# Side-chain substitutions in a minibinder against a HigA antidote protein

The target is a bacterial HigA family addiction module antidote protein.

Target sequence: MSRPPTHPGEYIEETLEELNMSARELSLVLGVPTNRITEIVRGRRGITADTALRIGRWLGTGPDVWMNLQKTWELRTAEQDHGADIERSVRPREVAEADSPVYGT

Starting binder sequence: MSEEERRRLREEERRRAFAAARTLGMAIMDYLEERYGDDEELREALEELLPIFEDFKRRVRAGEDAEEVFEEFKEKLREFMARR

Predicted starting complex, target first:
């Protein structure tokens, strides 16, 4: 049974637990509304570039780890929800290659 | 700034570095599990990853500058990910 994609908010929730911090405390540190943090933690809101920059500065990770987590979640979710339809309706572009028969080179 | 304040600031820096490293590790493990599933390649990847984390933990606990150690840790992770 495949695991559902991990929302980046799960990592933020676990970080808050490890640091013994509330969502409200984090929102004050980051200078954002508290409901932004609670919605992210609950998986109802994605991590934007602005949020990634703020969390990345606070933790010292930089923003890239957070943007990568969000990207991965978005891709896995889209593959689960629309992957078969996309494969059926969108054909890969054929790159220049020698798959045409050579009859009179 | 008092010596007590400096000590508390350094302890906070260490806690933040450990939290950041844990977050990165969890994100990387999620990626590896998705990419390799539960097979030999995952086991090999984890065996390469573990020493990177152990080195980070040892150096921060030994009192090295947490910010500097974390930056070097990130570079090692970047190189590891490039091979994957």
């Amino acid at each position: 049974m495949s695991r559902p994609p991990t929302h980046p908010g799960e990592y933020i929730e676990e970080t808050l637990e490890e640091l013994n911090m509330s969502a409200r405390e984090l929102s004050l540190v980051l200078g954002v509304p508290t409901n932004r943090i609670t919605e992210i933690v609950r998986g109802r809101r994605g991590i934007t570039a602005d949020t990634a920059l703020r969390i990345g500065r606070w933790l010292g990770t930089g923003p890239d780890v957070w943007m990568n987590l969000q990207k991965t979640w978005e891709l896995r979710t889209a593959e689960q929800d629309h992957g078969a339809d996309i494969e059926r309706s969108v054909r890969p572009r054929e790159v220049a290659e020698a798959d045409s028969p050579v009859y009179g080179t | 700034m008092s010596e007590e304040e400096r000590r508390r600031l350094r302890e906070e820096e260490r806690r933040r570095a450990f939290a950041a490293a844990r977050t990165l590790g969890m994100a990387i493990m999620d990626y590896l599990e998705e990419r390799y599933g539960d097979d030999e390649e995952l086991r090999e990847a984890l065996e390469e990853l573990l020493p990177i984390f152990e080195d980070f933990k040892r150096r921060v606990r030994a009192g090295e500058d947490a910010e500097e150690v974390f930056e070097e840790f990130k570079e090692k992770l970047r190189e590891f990910m490039a091979r994957r």

All structures and changes in binding described here are computed predictions, unconfirmed by measurement.

## Arginine 16 to asparagine, glutamate 34 to aspartate

With Asn16 and Asp34 in the binder's first helix, predicted affinity is lower. In the starting design, Arg16 lies against target Trp58 and Leu59 and hydrogen-bonds to the Trp58 backbone, while Glu34 forms a salt bridge with target Arg76. The shorter replacements may not reach these partners, although the candidate's placement is too uncertain to tell. The starting design remains the current lead.

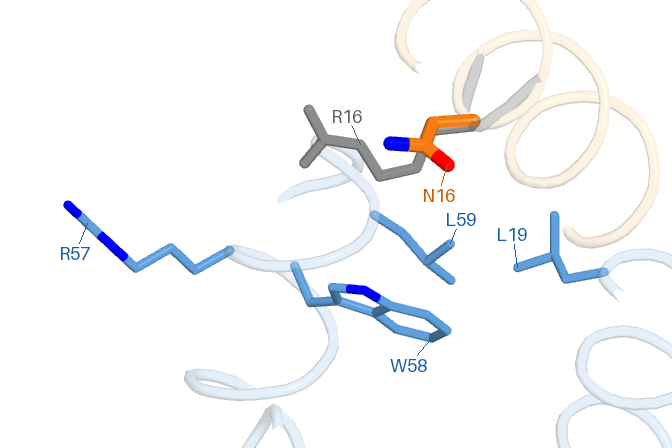
Arginine 16 to asparagine, overlaid on the earlier pose near target Trp58 and Leu59, with the old side chain gray, the new one orange and target residues blue. The close-ups each come from a single predicted structure, whose polar contacts are dashed; a bond that most other predictions lack is treated as absent in the text.

## Arginine 15 to lysine, glutamate 34 to glutamine

The Lys15 and Gln34 candidate is predicted to bind more tightly than the current lead, and both substitutions carry forward. Binder position 15 grazes target Leu19 before and after. Gln34 gives up the salt bridge and only brushes target Thr72, Leu75 and Arg76. However, Glu34 also sat near target Glu79, so removing its charge may relieve repulsion.

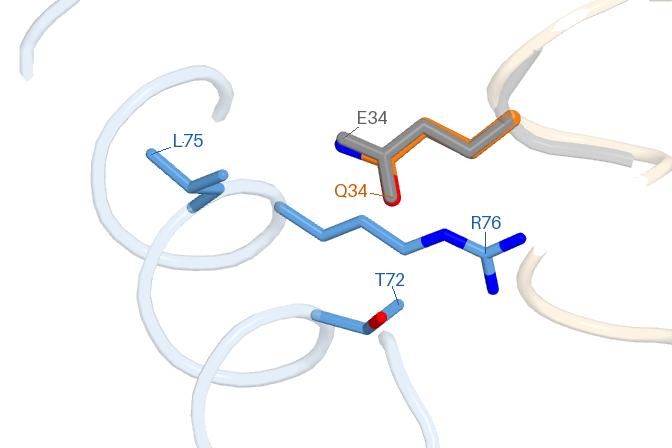
Glutamate 34 to glutamine by target Thr72, Leu75 and Arg76, with the old binder overlaid on the new pose.

## Lysine 15 to glutamate, arginine 16 to glutamate

The predicted effect of Glu15 and Glu16 on binding is strongly negative. No reliable pose emerges. Two positive binder residues turn negative near target Leu19 and Leu59, plausibly a poor match for a greasy surface close to the target's acidic Glu18.

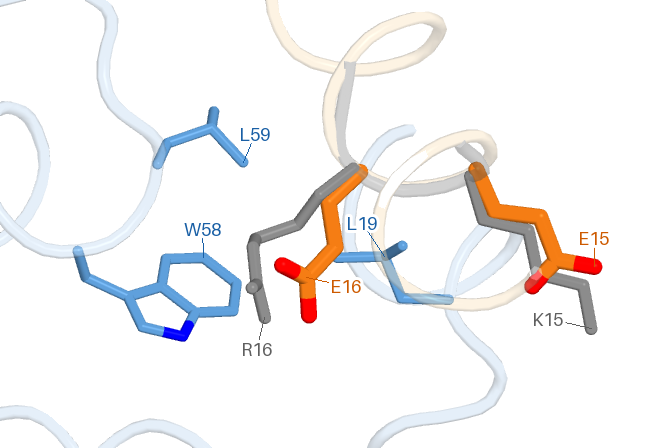
Glutamate substitutions at 15 and 16, overlaid on the earlier pose near target Leu19, Trp58 and Leu59.

## Arginine 22 to asparagine, aspartate 30 to leucine

The Asn22 and Leu30 pair is a predicted loser for binding, with an uncertain pose. In the current lead, Arg22 forms salt bridges with target Glu14 and Glu18, and Asp30 has a backbone hydrogen bond with target Arg76. Neutral asparagine cannot form salt bridges, which may account for the decline.

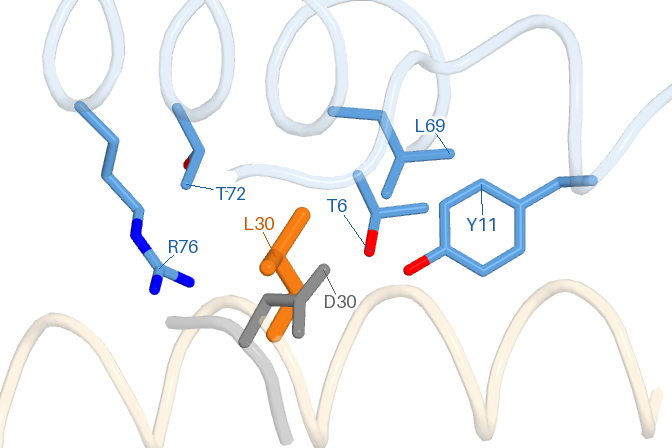
Aspartate 30 to leucine near target Tyr11, Leu69, Thr72 and Arg76.

## Leucine 24 to methionine, aspartate 30 to serine

Introducing Met24 and Ser30 leaves the modelled interaction about as strong as before. Binder position 24 trades target Val65 for Thr61, and Ser30 replaces the hydrogen bond with glancing contacts to target Tyr11, Leu69 and Thr72. Binder Lys74 gains packing on target Gly60 while Arg16 loses Leu59. These exchanges appear to balance, and neither substitution is kept.

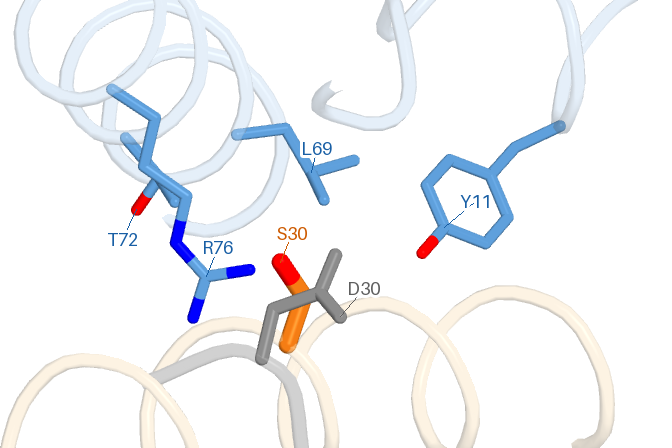
Aspartate 30 to serine near target Tyr11, Leu69, Thr72 and Arg76.

## Glutamine 34 to tryptophan, lysine 74 to tyrosine

After Trp34 and Tyr74 enter the binder, predicted affinity is about the same. The tryptophan lies against target Thr72, Leu75 and Arg76, which glutamine only brushed. In the third helix, Tyr74 hydrogen-bonds to the backbone of target Thr61, whereas lysine used Gly60. Binder Arg16 again loses target Leu59, perhaps offsetting the added contact. The current lead stands.

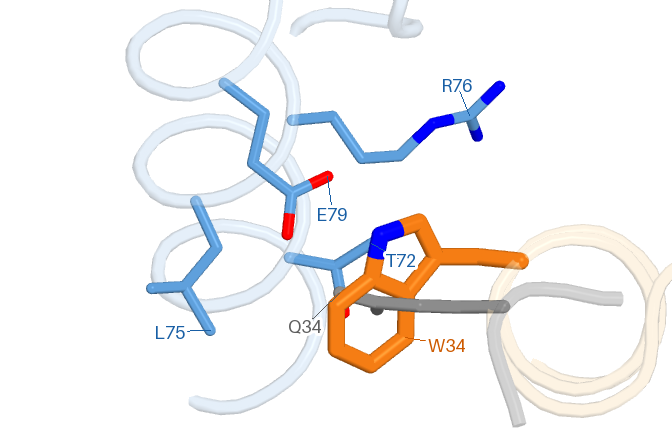
Glutamine 34 to tryptophan beside target Thr72, Leu75, Arg76 and Glu79.

## Alanine 19 to arginine, alanine 27 to valine

The Arg19 and Val27 candidate is expected to bind less tightly than the current lead. Binder Ala19 skims target Thr15 and Glu18, and Ala27 rests on target Val65 and Leu69. Larger side chains could crowd these close approaches, but no dependable pose is available to show it.

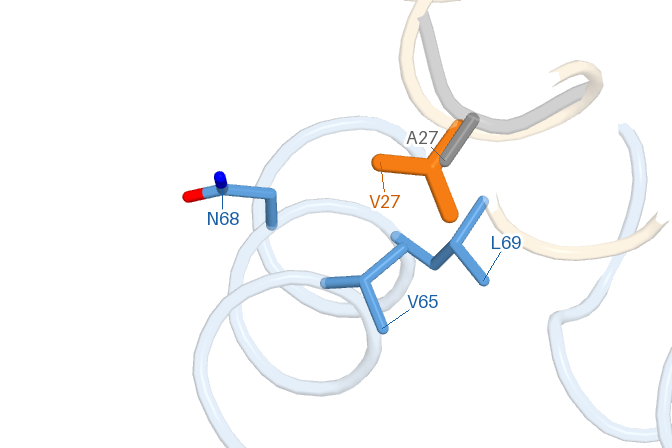
Alanine 27 to valine, overlaid on the earlier pose near target Val65, Asn68 and Leu69.

## Tyrosine 31 to aspartate, methionine 81 to lysine

The computed effect of Asp31 and Lys81 on binding is positive, and this candidate becomes the current lead. Neither binder position touches the target consistently, before or after. Binder Phe70 gains packing against target Gly60, but the contacts do not explain how the substitutions help.

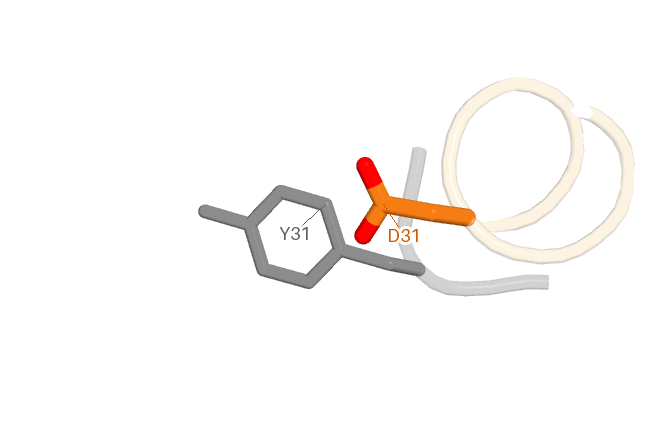
Tyrosine 31 to aspartate, with no target residue close enough to draw.

## Alanine 27 to phenylalanine, lysine 74 to arginine

Phe27 with Arg74 counts as a predicted loser for binding. Alanine sat against target Leu69, whereas the bulky ring meets Val65 and Asn68. Arg74 loses lysine's hydrogen bond to the target Gly60 backbone and only skims that loop. Either change could be responsible.

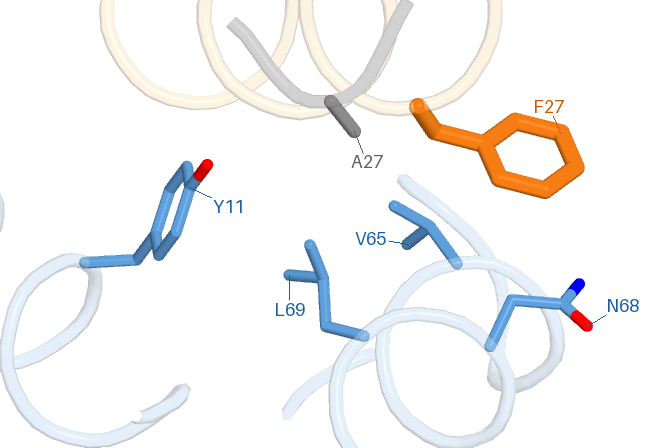
Alanine 27 to phenylalanine near target Val65, Asn68 and Leu69.

## Arginine 16 to leucine, alanine 20 to leucine

Placing leucines at binder positions 16 and 20 greatly weakens the modelled interaction and leaves the pose unresolved. Both original residues rest on target Leu59, and Arg16 also covers Trp58. Although the patch is hydrophobic, leucine may be too short at 16 and too bulky at 20.

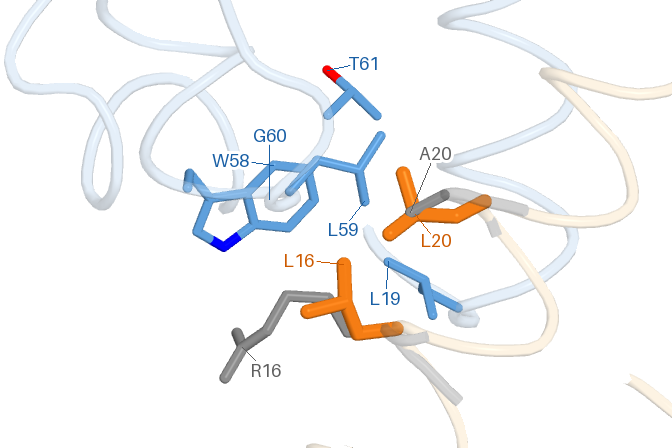
Leucine substitutions at 16 and 20, overlaid on the earlier pose near target Trp58 and Leu59.

## Arginine 16 to asparagine, aspartate 30 to leucine

With Asn16 and Leu30, predicted affinity is much lower, and the binder cannot be placed with confidence. Asp30 only grazes target Tyr11 in the current lead, so losing the long side chain against target Trp58 and Leu59 seems the likelier cause. Leu30 has also appeared in a poorer candidate, however, and may contribute.

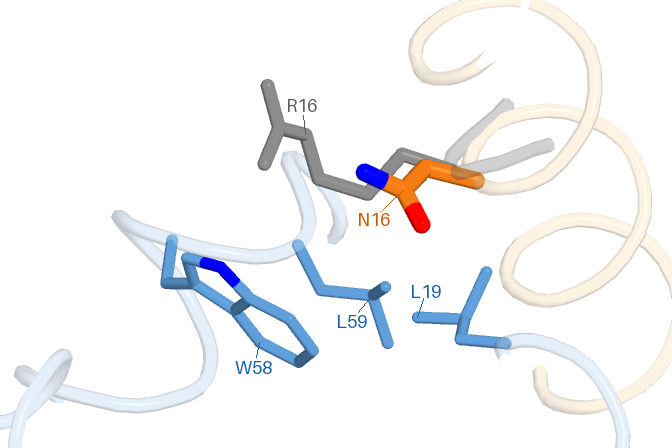
Arginine 16 to asparagine, overlaid on the earlier pose near target Leu19, Trp58 and Leu59.

## Phenylalanine 18 to leucine, aspartate 30 to serine

The Leu18 and Ser30 candidate is predicted to bind about as tightly as the current lead, which stays. Binder Phe18 and Asp30 lightly touch target Glu18 and Tyr11, respectively, and their replacements make no lasting contact. Such marginal contacts appear dispensable.

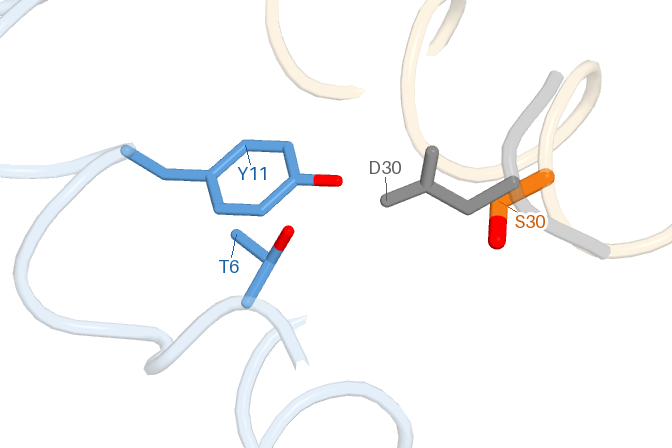
Aspartate 30 to serine near target Thr6 and Tyr11.

## Alanine 20 to valine, methionine 26 to isoleucine

The predicted effect of Val20 and Ile26 on binding is strongly negative. Ile26 keeps methionine's contact with target Tyr11, but the binder shifts, moving position 20 from target Leu59 to Thr15, Glu18 and Leu19. Binder Thr23, Leu24 and Phe70 lose target Trp66, Val65 and Gly60, respectively. Branched valine probably does not fit where alanine did.

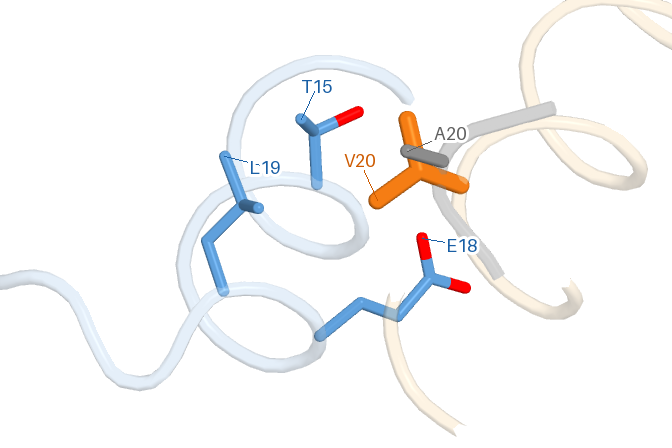
Alanine 20 to valine by target Thr15, Glu18 and Leu19, with the old binder overlaid on the new pose.

## Glutamate 12 to phenylalanine, aspartate 30 to glutamine

Phe12 with Gln30 is a predicted winner for binding, and both carry forward. Glu12 had no stable contact, whereas the phenyl ring covers the hydrophobic target residues Leu19 and Met21. The longer Gln30 reaches target Thr72, and binder Arg16 regains its hydrogen bond to the Trp58 backbone. Both new side chains plausibly help by extending the interface.

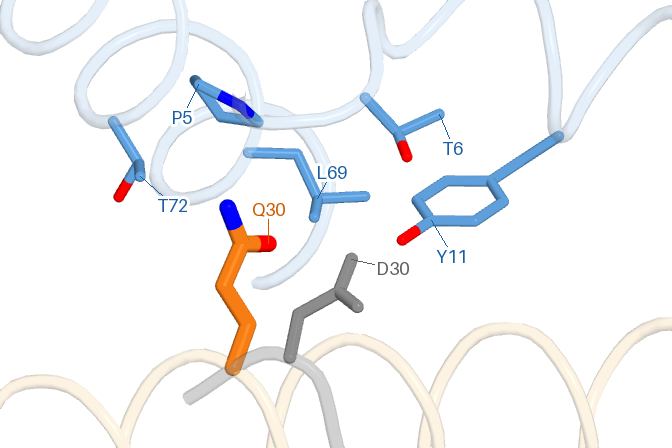
Aspartate 30 to glutamine near target Tyr11, Leu69 and Thr72.

## Leucine 24 to serine, methionine 26 to threonine

Ser24 and Thr26 leave the computed interaction essentially unchanged, and neither is kept. The small serine loosens contact with target Thr61 and Val65, while threonine still meets target Tyr11. Binder Ala27 gains target Val65 and Glu33 forms a salt bridge with target Arg76, possibly compensating.

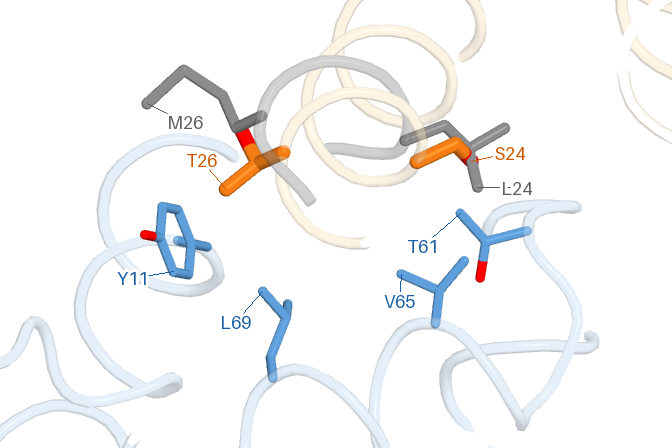
Leucine 24 to serine and methionine 26 to threonine near target Tyr11, Thr61, Val65 and Leu69.

## Phenylalanine 12 to arginine, glutamine 30 to isoleucine

After the change to Arg12 and Ile30, predicted affinity is lower. Arginine retains only a slight touch on target Leu19, and isoleucine merely skims target Thr72 and its neighbors. Losing both recently gained packing contacts supports their joint value without separating their contributions.

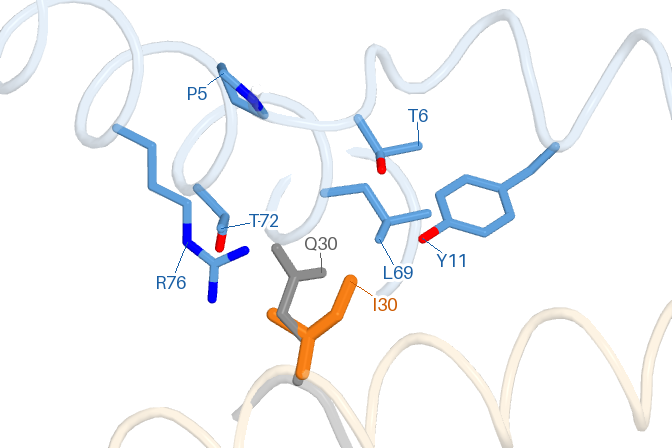
Glutamine 30 to isoleucine near target Tyr11, Leu69, Thr72 and Arg76.

## Lysine 15 to phenylalanine, phenylalanine 70 to glutamate

The Phe15 and Glu70 candidate is expected to bind far less tightly than the current lead. Binder position 15 stays peripheral to target Glu18 and Leu19, but Glu70 lacks the ring's packing against target Gly60. Binder Arg16 moves its hydrogen bond from target Trp58 to Leu59, and Ala20 loses Leu59. A charge in place of the ring may unsettle this whole patch.

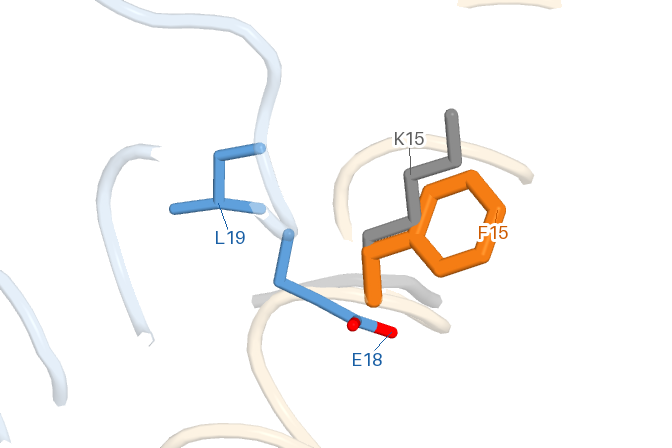
Lysine 15 to phenylalanine near target Glu18 and Leu19.

## Arginine 16 to lysine, threonine 23 to valine

The predicted effect of Lys16 and Val23 on binding is positive, and both are kept. Lysine, also long and positive, preserves the packing on target Trp58 and Leu59 and the backbone hydrogen bond. Valine replaces threonine's hydroxyl with a methyl group, keeping target Trp66 and adding Val65. That better hydrophobic match is a likely, though unisolated, source of the gain.

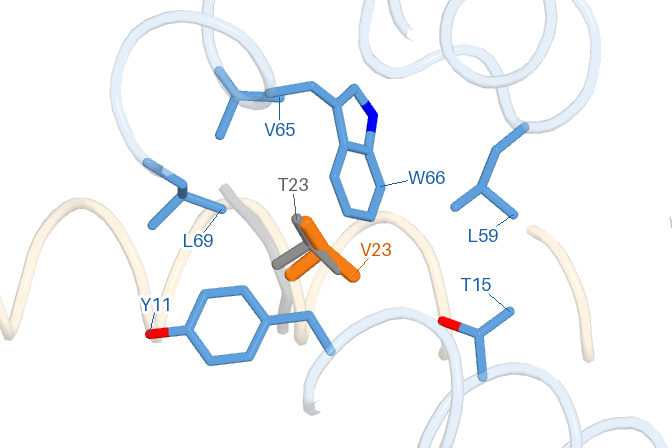
Threonine 23 to valine near target Leu59, Val65, Trp66 and Leu69.

## The final design and what the target favors

This last candidate is the best overall, with a confidently modelled interface and much stronger predicted binding than the start. It carries Phe12, Lys15, Lys16, Val23, Gln30, Asp31, Gln34 and Lys81.

Final binder sequence: MSEEERRRLREFERKKAFAAARVLGMAIMQDLEQRYGDDEELREALEELLPIFEDFKRRVRAGEDAEEVFEEFKEKLREFKARR

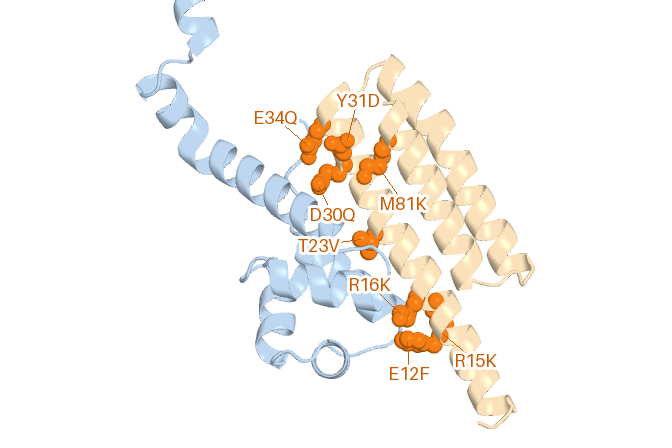
The final complex, with the target pale blue, the binder pale orange and side chains that differ from the start as orange spheres.

The predictions favor a first helix that presents nonpolar groups to the target's hydrophobic surface: Phe12 on target Leu19 and Met21, Val23 on target Val65 and Trp66, and small alanines at 20 and 27 against target Leu59 and Leu69. Binder position 16 suits a long, positive side chain that lies along target Trp58 and Leu59 and reaches the backbone. Binder Arg22 complements target Glu14 and Glu18, and Gln30 reaches target Thr72. From the third helix, Phe70 and Lys74 hold the target's Gly60 loop. Binder positions 24, 26 and 34 appear more tolerant.

Because every substitution comes paired with another, the cautions are inferences. The predictions argue against enlarging alanine 20 or 27, placing a shorter or acidic residue at 16, removing the charge at 22, putting leucine or isoleucine at 30, or exchanging the ring at 12 or 70 for a charged side chain.